An aspartate on one of the target's helices holds out its negative charge beside a lysine and an arginine, a short way from a greasy patch of prolines, isoleucine and phenylalanine. The target is a stress-response A/B barrel domain-containing protein from Fusobacteriaceae, possibly just one domain of it, and the binder is a nanobody. Every structure and outcome here is computed, with binding predicted from how a model scores the interface.

Target sequence: MILHLVFFKFKDEDKEANMKKMKRDLEALEMDEILKLEVGVNYNESERAWDLSLITEFEDQAALDAYQNYPPHVAIKEFAARVCAESAVVDYEK

Starting nanobody, numbered sequentially along the chain: EVQLVESGGGLVQPGGSLRLSCAASGSISKILFMAWYRQAPGKGRELVAGILSTGSTYYADSVKGRFTISRDNAKNTLYLQMNSLRPEDTAVYYCAFDVRLRGSRHSTDYWGQGTLVTVSS

Structure prediction before any mutation:
């Protein structure tokens, strides 16, 4: 099983609205390959804090690849590229 | 089964407008994503615009501000209003619905046959 973790820092412009849109749209993603999906909003301010996290679980690499190419997810990734200052990813097996 | 029927393609001069329609039929429980794609000769198919189940709209950078995607929920019909058309918009346009059928837990992608849009002097 594979976990796909993504963290986002948003640009200041329209930050609250953009975070709400991305959380709502990510949580609406449905495909058989997604075993679990969780979107978290940071509550605890710190120098190292990020704004929003996405945690997804897949059976294997083929399932993760299918997710990466899933058109609704691709649309959200393009939105994220415009409204986020940074993103980071960790993929690991469990 | 779901069937998608596109209409509204044609020949138009640069700067002109067209409105594409895509009607879906069948026993649909939920529409997860509705989108327009296009494929120019010798190129891959690209997402032009989409509407997620949340109502959020998404646009490719190349069409933002010129194209407007919309839907009629009562008719399961997707529209694409294309304004300020350019020669590089010439392509076959496809609609696609990712839907959950009545009585199913799984989603399925359905595609139309495509409608040709030609933008030429």
């Amino acid at each position: 099983m594979i976990l796909h973790l993504v963290f986002f820092k948003f640009k200041d412009e329209d930050k609250e609205a953009n975070m709400k849109k991305m959380k709502r749209d990510l949580e609406a993603l449905e495909m058989d390959e997604i075993l679990k999906l969780e979107v978290g909003v940071n509550y605890n301010e710190s120098e190292r804090a990020w704004d929003l996290s996405l945690i997804t679980e897949f059976e294997d690499q083929a399932a993760l690849d299918a997710y990466q190419n899933y058109p609704p997810h691709v649309a959200i990734k393009e939105f994220a590229a415009r409204v986020c200052a940074e993103s980071a990813v960790v993929d690991y097996e469990k | 089964e779901v069937q998608l029927v596109e209409s509204g393609g044609g020949l138009v001069q640069p700067g002109g407008s067209l409105r594409l329609s895509c009607a879906a039929s069948g026993s649909i429980s939920k529409i997860l994503f509705m989108a327009w794609y296009r494929q120019a000769p010798g190129k891959g198919r690209e997402l032009v615009a989409g509407i997620l189940s949340t109502g959020s709209t998404y646009y490719a950078d190349s069409v933002k501000g010129r194209f407007t995607i919309s839907r009629d929920n009562a008719k399961n019909t997707l529209y694409l209003q294309m304004n300020s058309l350019r020669p590089e918009d010439t392509a076959v346009y496809y609609c696609a619905f990712d839907v959950r059928l009545r009585g199913s837990r799984h989603s399925t992608d359905y595609w139309g046959q495509g409608t040709l849009v030609t933008v030429s002097s």

That aspartate is the target's D25. In the starting model, the nanobody's CDR2 surrounds it with L52, T54, S56 and Y58, while CDR1 and CDR3 reach the target's loop residues E30, D32 and Y70 and its prolines P71 and P72. Changes always refer to the nanobody, and each design is built on the running best and compared with it.

The first design, F33L/S56Y/D98I, is far inferior by the score, and the model cannot place it reliably. Originally, F33 lies against the target's prolines, S56 hydrogen-bonds to R24 and D25, and D98 to Y70. A tyrosine may be too large for the serine's place, but the three changes cannot be separated.

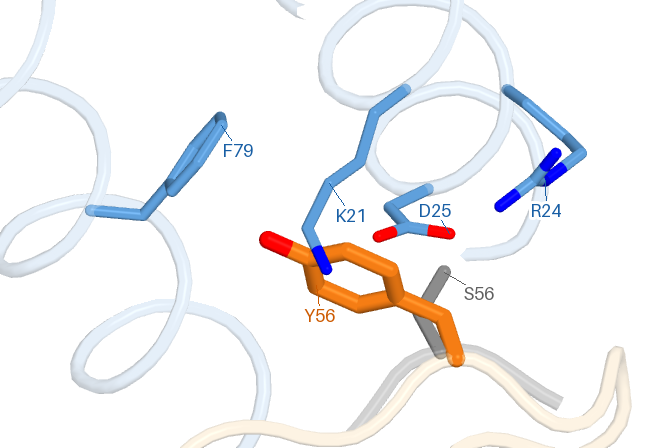
S56Y laid onto the earlier pose near the target's K21, R24, D25 and F79, with the old side chain gray, the new one orange and target residues blue. Each close-up shows one of several predicted models, with close polar atoms joined by dashes; some don't hold up in repeat predictions, and the text doesn't count them.

With S56N/Y58F/R100T, predicted binding is much weaker and no dependable pose emerges. The design alters the serine beside the target's D25, removes the Y58 hydroxyl that also bonds to D25, and gives up CDR3's salt bridge from R100 to E30.

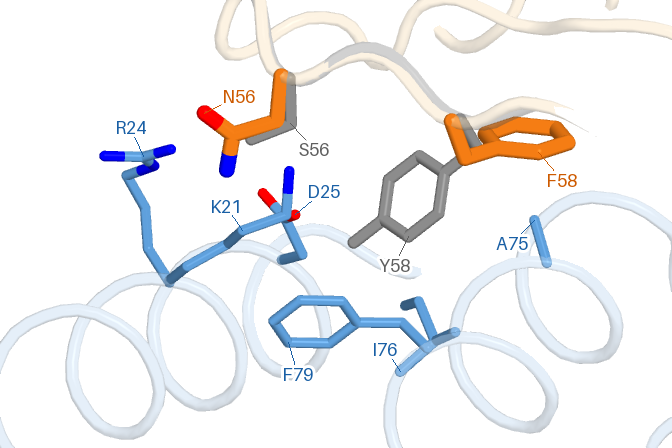
Y58F and S56N laid onto the earlier pose near the target's K21, R24, D25, A75, I76 and F79.

L32Y/L52G/T54D is predicted to destabilize the complex greatly, leaving its arrangement uncertain. L32 had touched the target's E30. Glycine removes the leucine that covered D25, P72 and I76, and aspartate puts a negative charge where T54 bonded to the negative D25. Either could be costly.

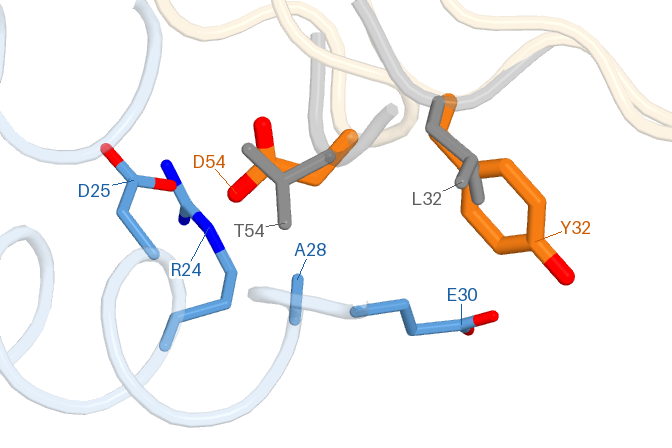
L32Y and T54D laid onto the earlier pose near the target's R24, D25, A28 and E30.

K30R/T54D/H106F also scores far below the running best, without a trustworthy pose. Arginine keeps the charge that K30 offers the target's E30, but phenylalanine cannot make the hydrogen bond from H106 to D32. The recurrence of T54D suggests repulsion from D25, without isolating it.

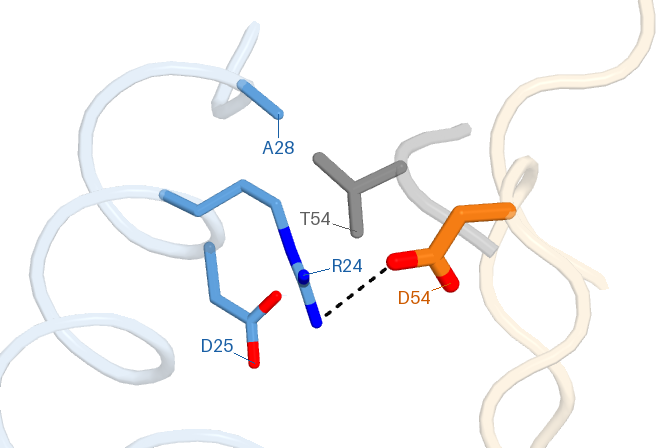
T54D with the target's R24, D25 and A28.

For F33L/L52R/D98Y, predicted binding is far weaker, and the nanobody finds no settled position. The aromatic ring over the target's prolines is gone, a long charged chain replaces the leucine against P72 and I76, and a bulky ring replaces the aspartate at Y70. Poor fit at any of these is plausible.

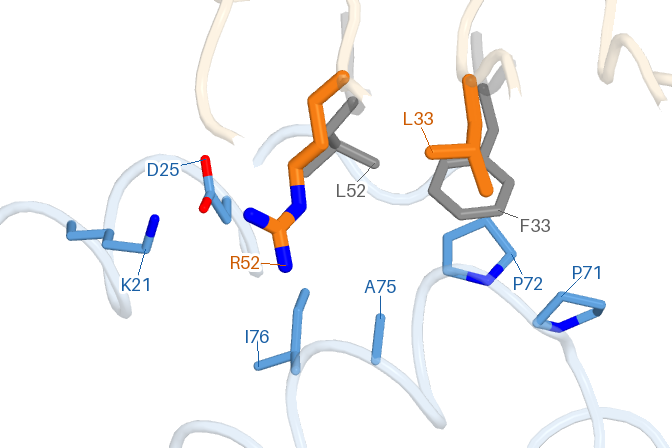
L52R and F33L laid onto the earlier pose near the target's K21, D25, P71, P72, A75 and I76.

S56Q/H106K/S107H is markedly inferior by the score, again with no reliable placement. In CDR3, H106 had met the target's D32 and S107 only grazed E30. Lysine might seem suited to this acidic loop, but any benefit is hidden in a design that also lengthens the side chain at 56.

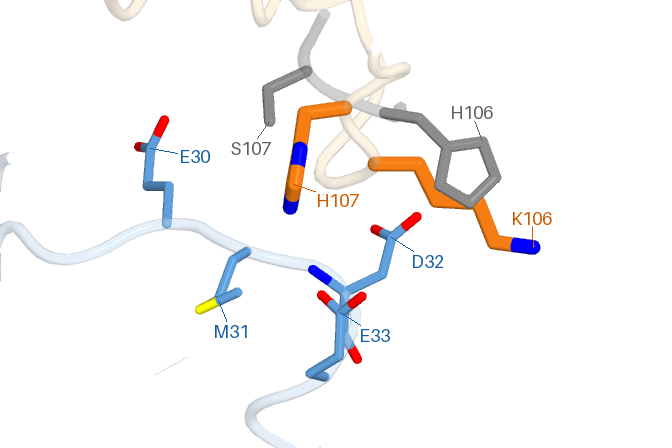
S107H and H106K with the target's E30, M31, D32 and E33.

D98L is predicted to stabilize the complex and becomes the running best. This CDR3 position trades a hydrogen bond to the target's Y70 for packing against Y70 and P72, whose rings probably suit a nonpolar neighbor better than a charged one. Elsewhere, F33 extends to A75, the Y59 backbone bonds to R82, and D61 lies closer against R82, while H106 stops packing against D32.

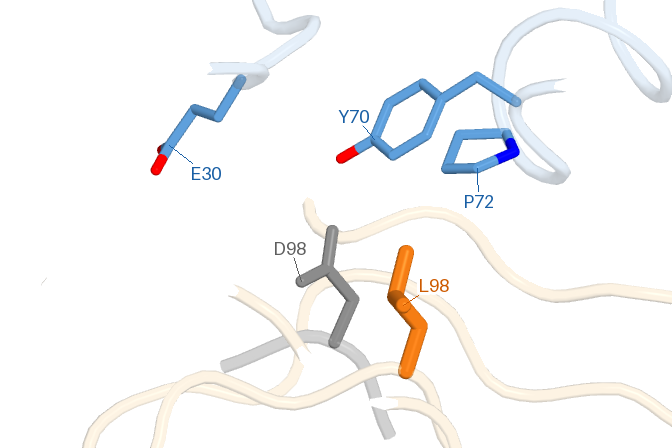
D98L with the target's E30, Y70 and P72.

With T54Y, predicted binding is weaker. The tyrosine keeps the threonine's contact with the target's R24 and its hydrogen bond to D25, and spreads over D25 and A28. S56 gains a bond to K21, but L52 loses touch with I76. The larger ring may nudge CDR2 away from the nonpolar patch, although the contacts alone do not settle the cause.

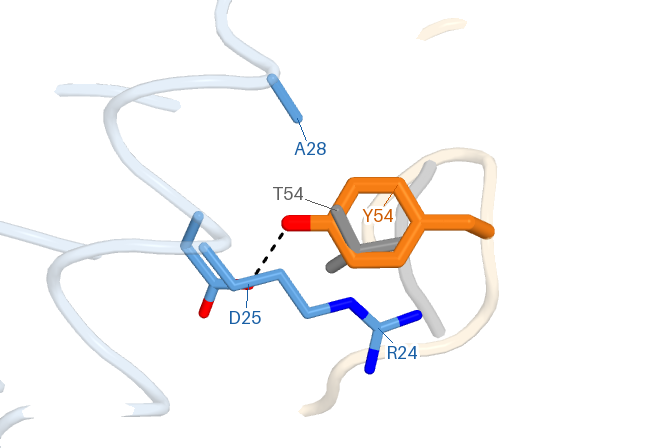
T54Y with the target's R24, D25 and A28.

R100K leaves the score essentially level, so arginine stays. Lysine forms the same salt bridge to the target's E30, suggesting that either positive side chain serves here.

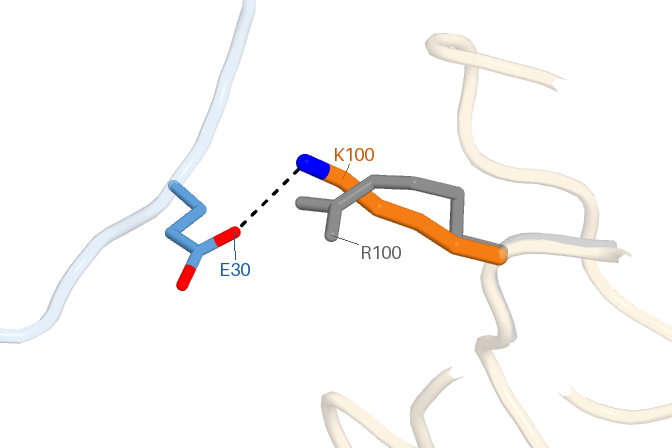
R100K with the target's E30.

S53L/Y58R/Y59L is predicted to destabilize the complex severely, and its pose is unresolved. S53 had only brushed the target's A28, and Y59 bonded to R82 through its backbone. The likeliest loss is the Y58 ring, which lay across K21, D25, A75, I76 and F79; arginine would replace it with a positive charge near K21.

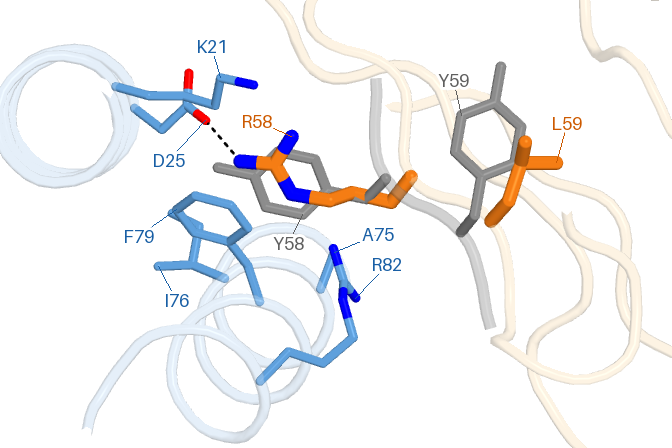
Y58R and Y59L with the target's K21, D25, A75, I76, F79 and R82.

Y58F makes little difference to predicted binding and is not carried forward. Phenylalanine covers the same target residues without the hydrogen bond to D25. T54 also loses its bond to D25 and L52 its contact with I76, while S56 gains a bond to K21. The ring seems to matter more than its hydroxyl, and losing the L52 contact is evidently not always costly.

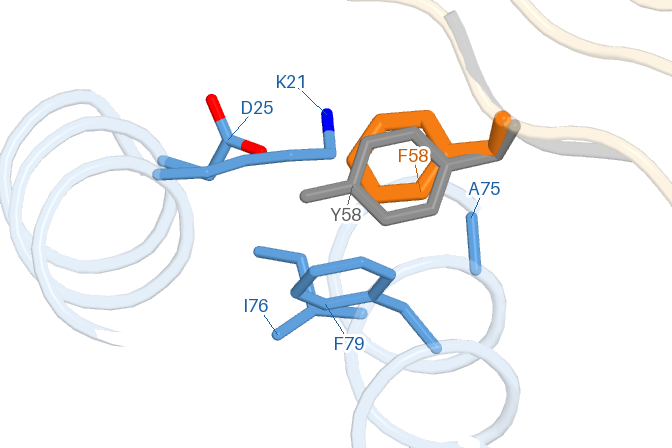
Y58F with the target's K21, D25, A75, I76 and F79.

K30Y scores about the same as the running best, which keeps its lysine. The CDR1 salt bridge to the target's E30 gives way to a hydrogen bond and packing against that glutamate, while the Y59 bond and D61 packing at R82 drop out. A positive charge appears optional at this position.

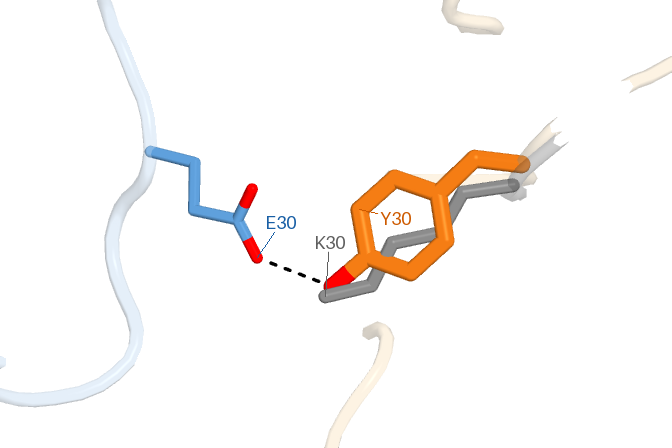
K30Y with the target's E30.

M34T/S53L/T54N is superior by the score and becomes the running best. L53 packs against the target's E30, where serine had only skimmed A28, and L32 gives up its own contact with E30. N54 keeps the hydrogen bond to D25 and rests on A28 instead of R24, while S56 gains a bond to K21. Position 34 has no lasting target contact before or after. Added packing and a neutral partner for D25 could both help, but no single change can take the credit.

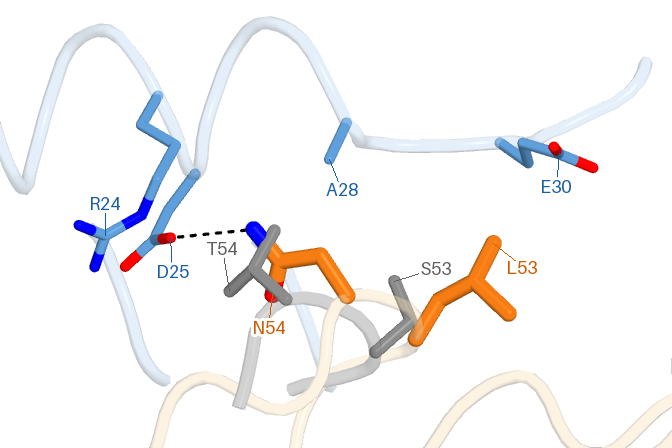
T54N and S53L with the target's R24, D25, A28 and E30.

Y58N/L98F/D109L is inferior by the score, and the nanobody docks differently. N58 touches the target's P71 instead of spanning the helices as the tyrosine did. F98 leaves Y70 and P72 for M31, E33 and A66, and L109 meets N69, where aspartate had faintly touched P71. Losing the ring at 58 or enlarging 98 may unseat the earlier arrangement.

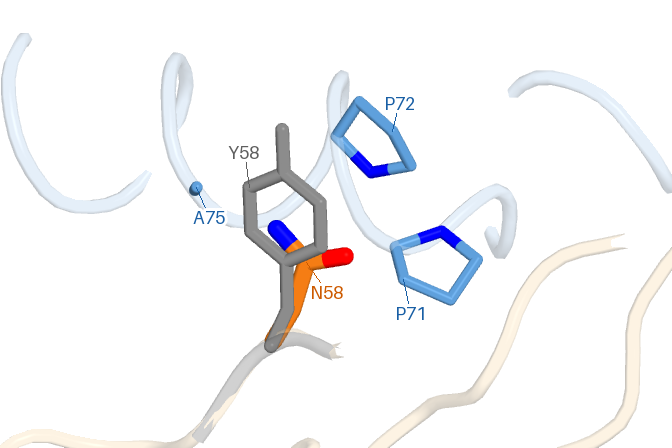
Y58N with the target's P71, P72 and A75, the old binder laid onto the new pose.

With S56I, predicted binding is much weaker and no convincing pose remains. The serine had hydrogen-bonded to the target's K21 and D25, which isoleucine's branched, nonpolar side chain cannot do. Tyrosine, asparagine and glutamine here also appeared in poorly scoring designs, though alongside other changes, so small size may matter as well as polarity.

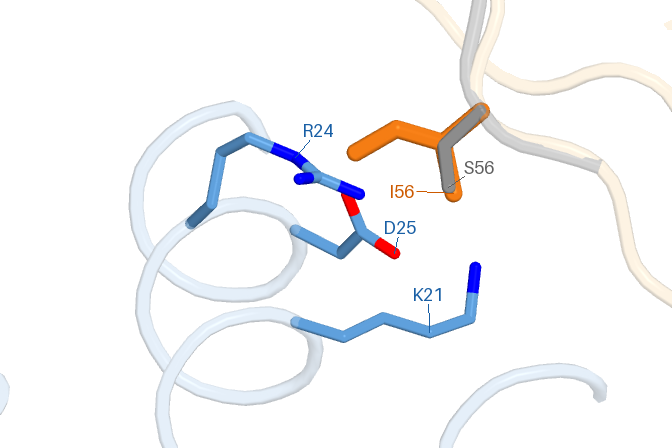
S56I laid onto the earlier pose near the target's K21, R24 and D25.

F33L/L53H/S107Y is predicted to destabilize the complex sharply, and cannot be placed with confidence. It replaces the ring over the target's P71, P72 and A75, swaps out the leucine against E30, and enlarges a serine that scarcely reached Y70. Every design containing F33L scores poorly, but none tests it alone.

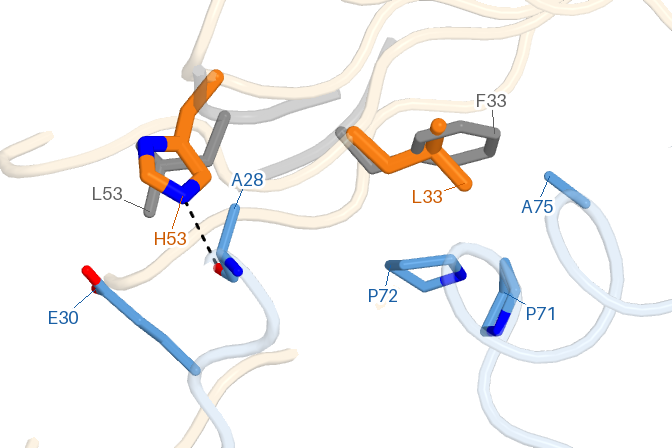
F33L and L53H with the target's A28, E30, P71, P72 and A75.

The best design overall carries M34T/S53L/T54N/D98L. Its predicted binding is far stronger than that of the starting nanobody, and its modelled interface is moderately confident.

Final nanobody: EVQLVESGGGLVQPGGSLRLSCAASGSISKILFTAWYRQAPGKGRELVAGILLNGSTYYADSVKGRFTISRDNAKNTLYLQMNSLRPEDTAVYYCAFLVRLRGSRHSTDYWGQGTLVTVSS

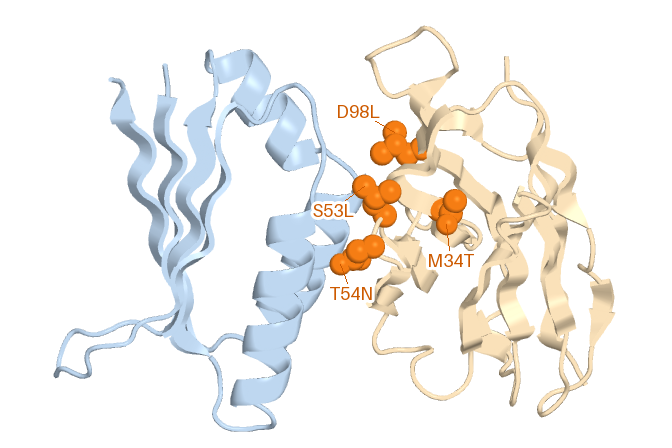
The final complex, with the target pale blue, the nanobody pale orange and side chains that differ from the start as orange spheres.

The predictions favor a binder whose CDR2 meets the target's D25 with compact, uncharged hydrogen-bonding side chains: serine at 56, which also reaches K21, and asparagine or threonine at 54. Beside them, they favor an aromatic ring at 58 across A75, I76 and F79, with its hydroxyl optional, and leucine at 98 against Y70 and P72. F33 and L52 complete the nonpolar cover and L53 rests on E30, though their individual worth is untested. At E30, position 100 accepts arginine or lysine, and position 30 lysine or tyrosine. The clearest changes to avoid are isoleucine at 56 and tyrosine at 54. On evidence from combined changes only, the predictions also discourage other larger residues at 56, a negative charge at 54, aromatic bulk at 98, and loss of the rings at 33 and 58.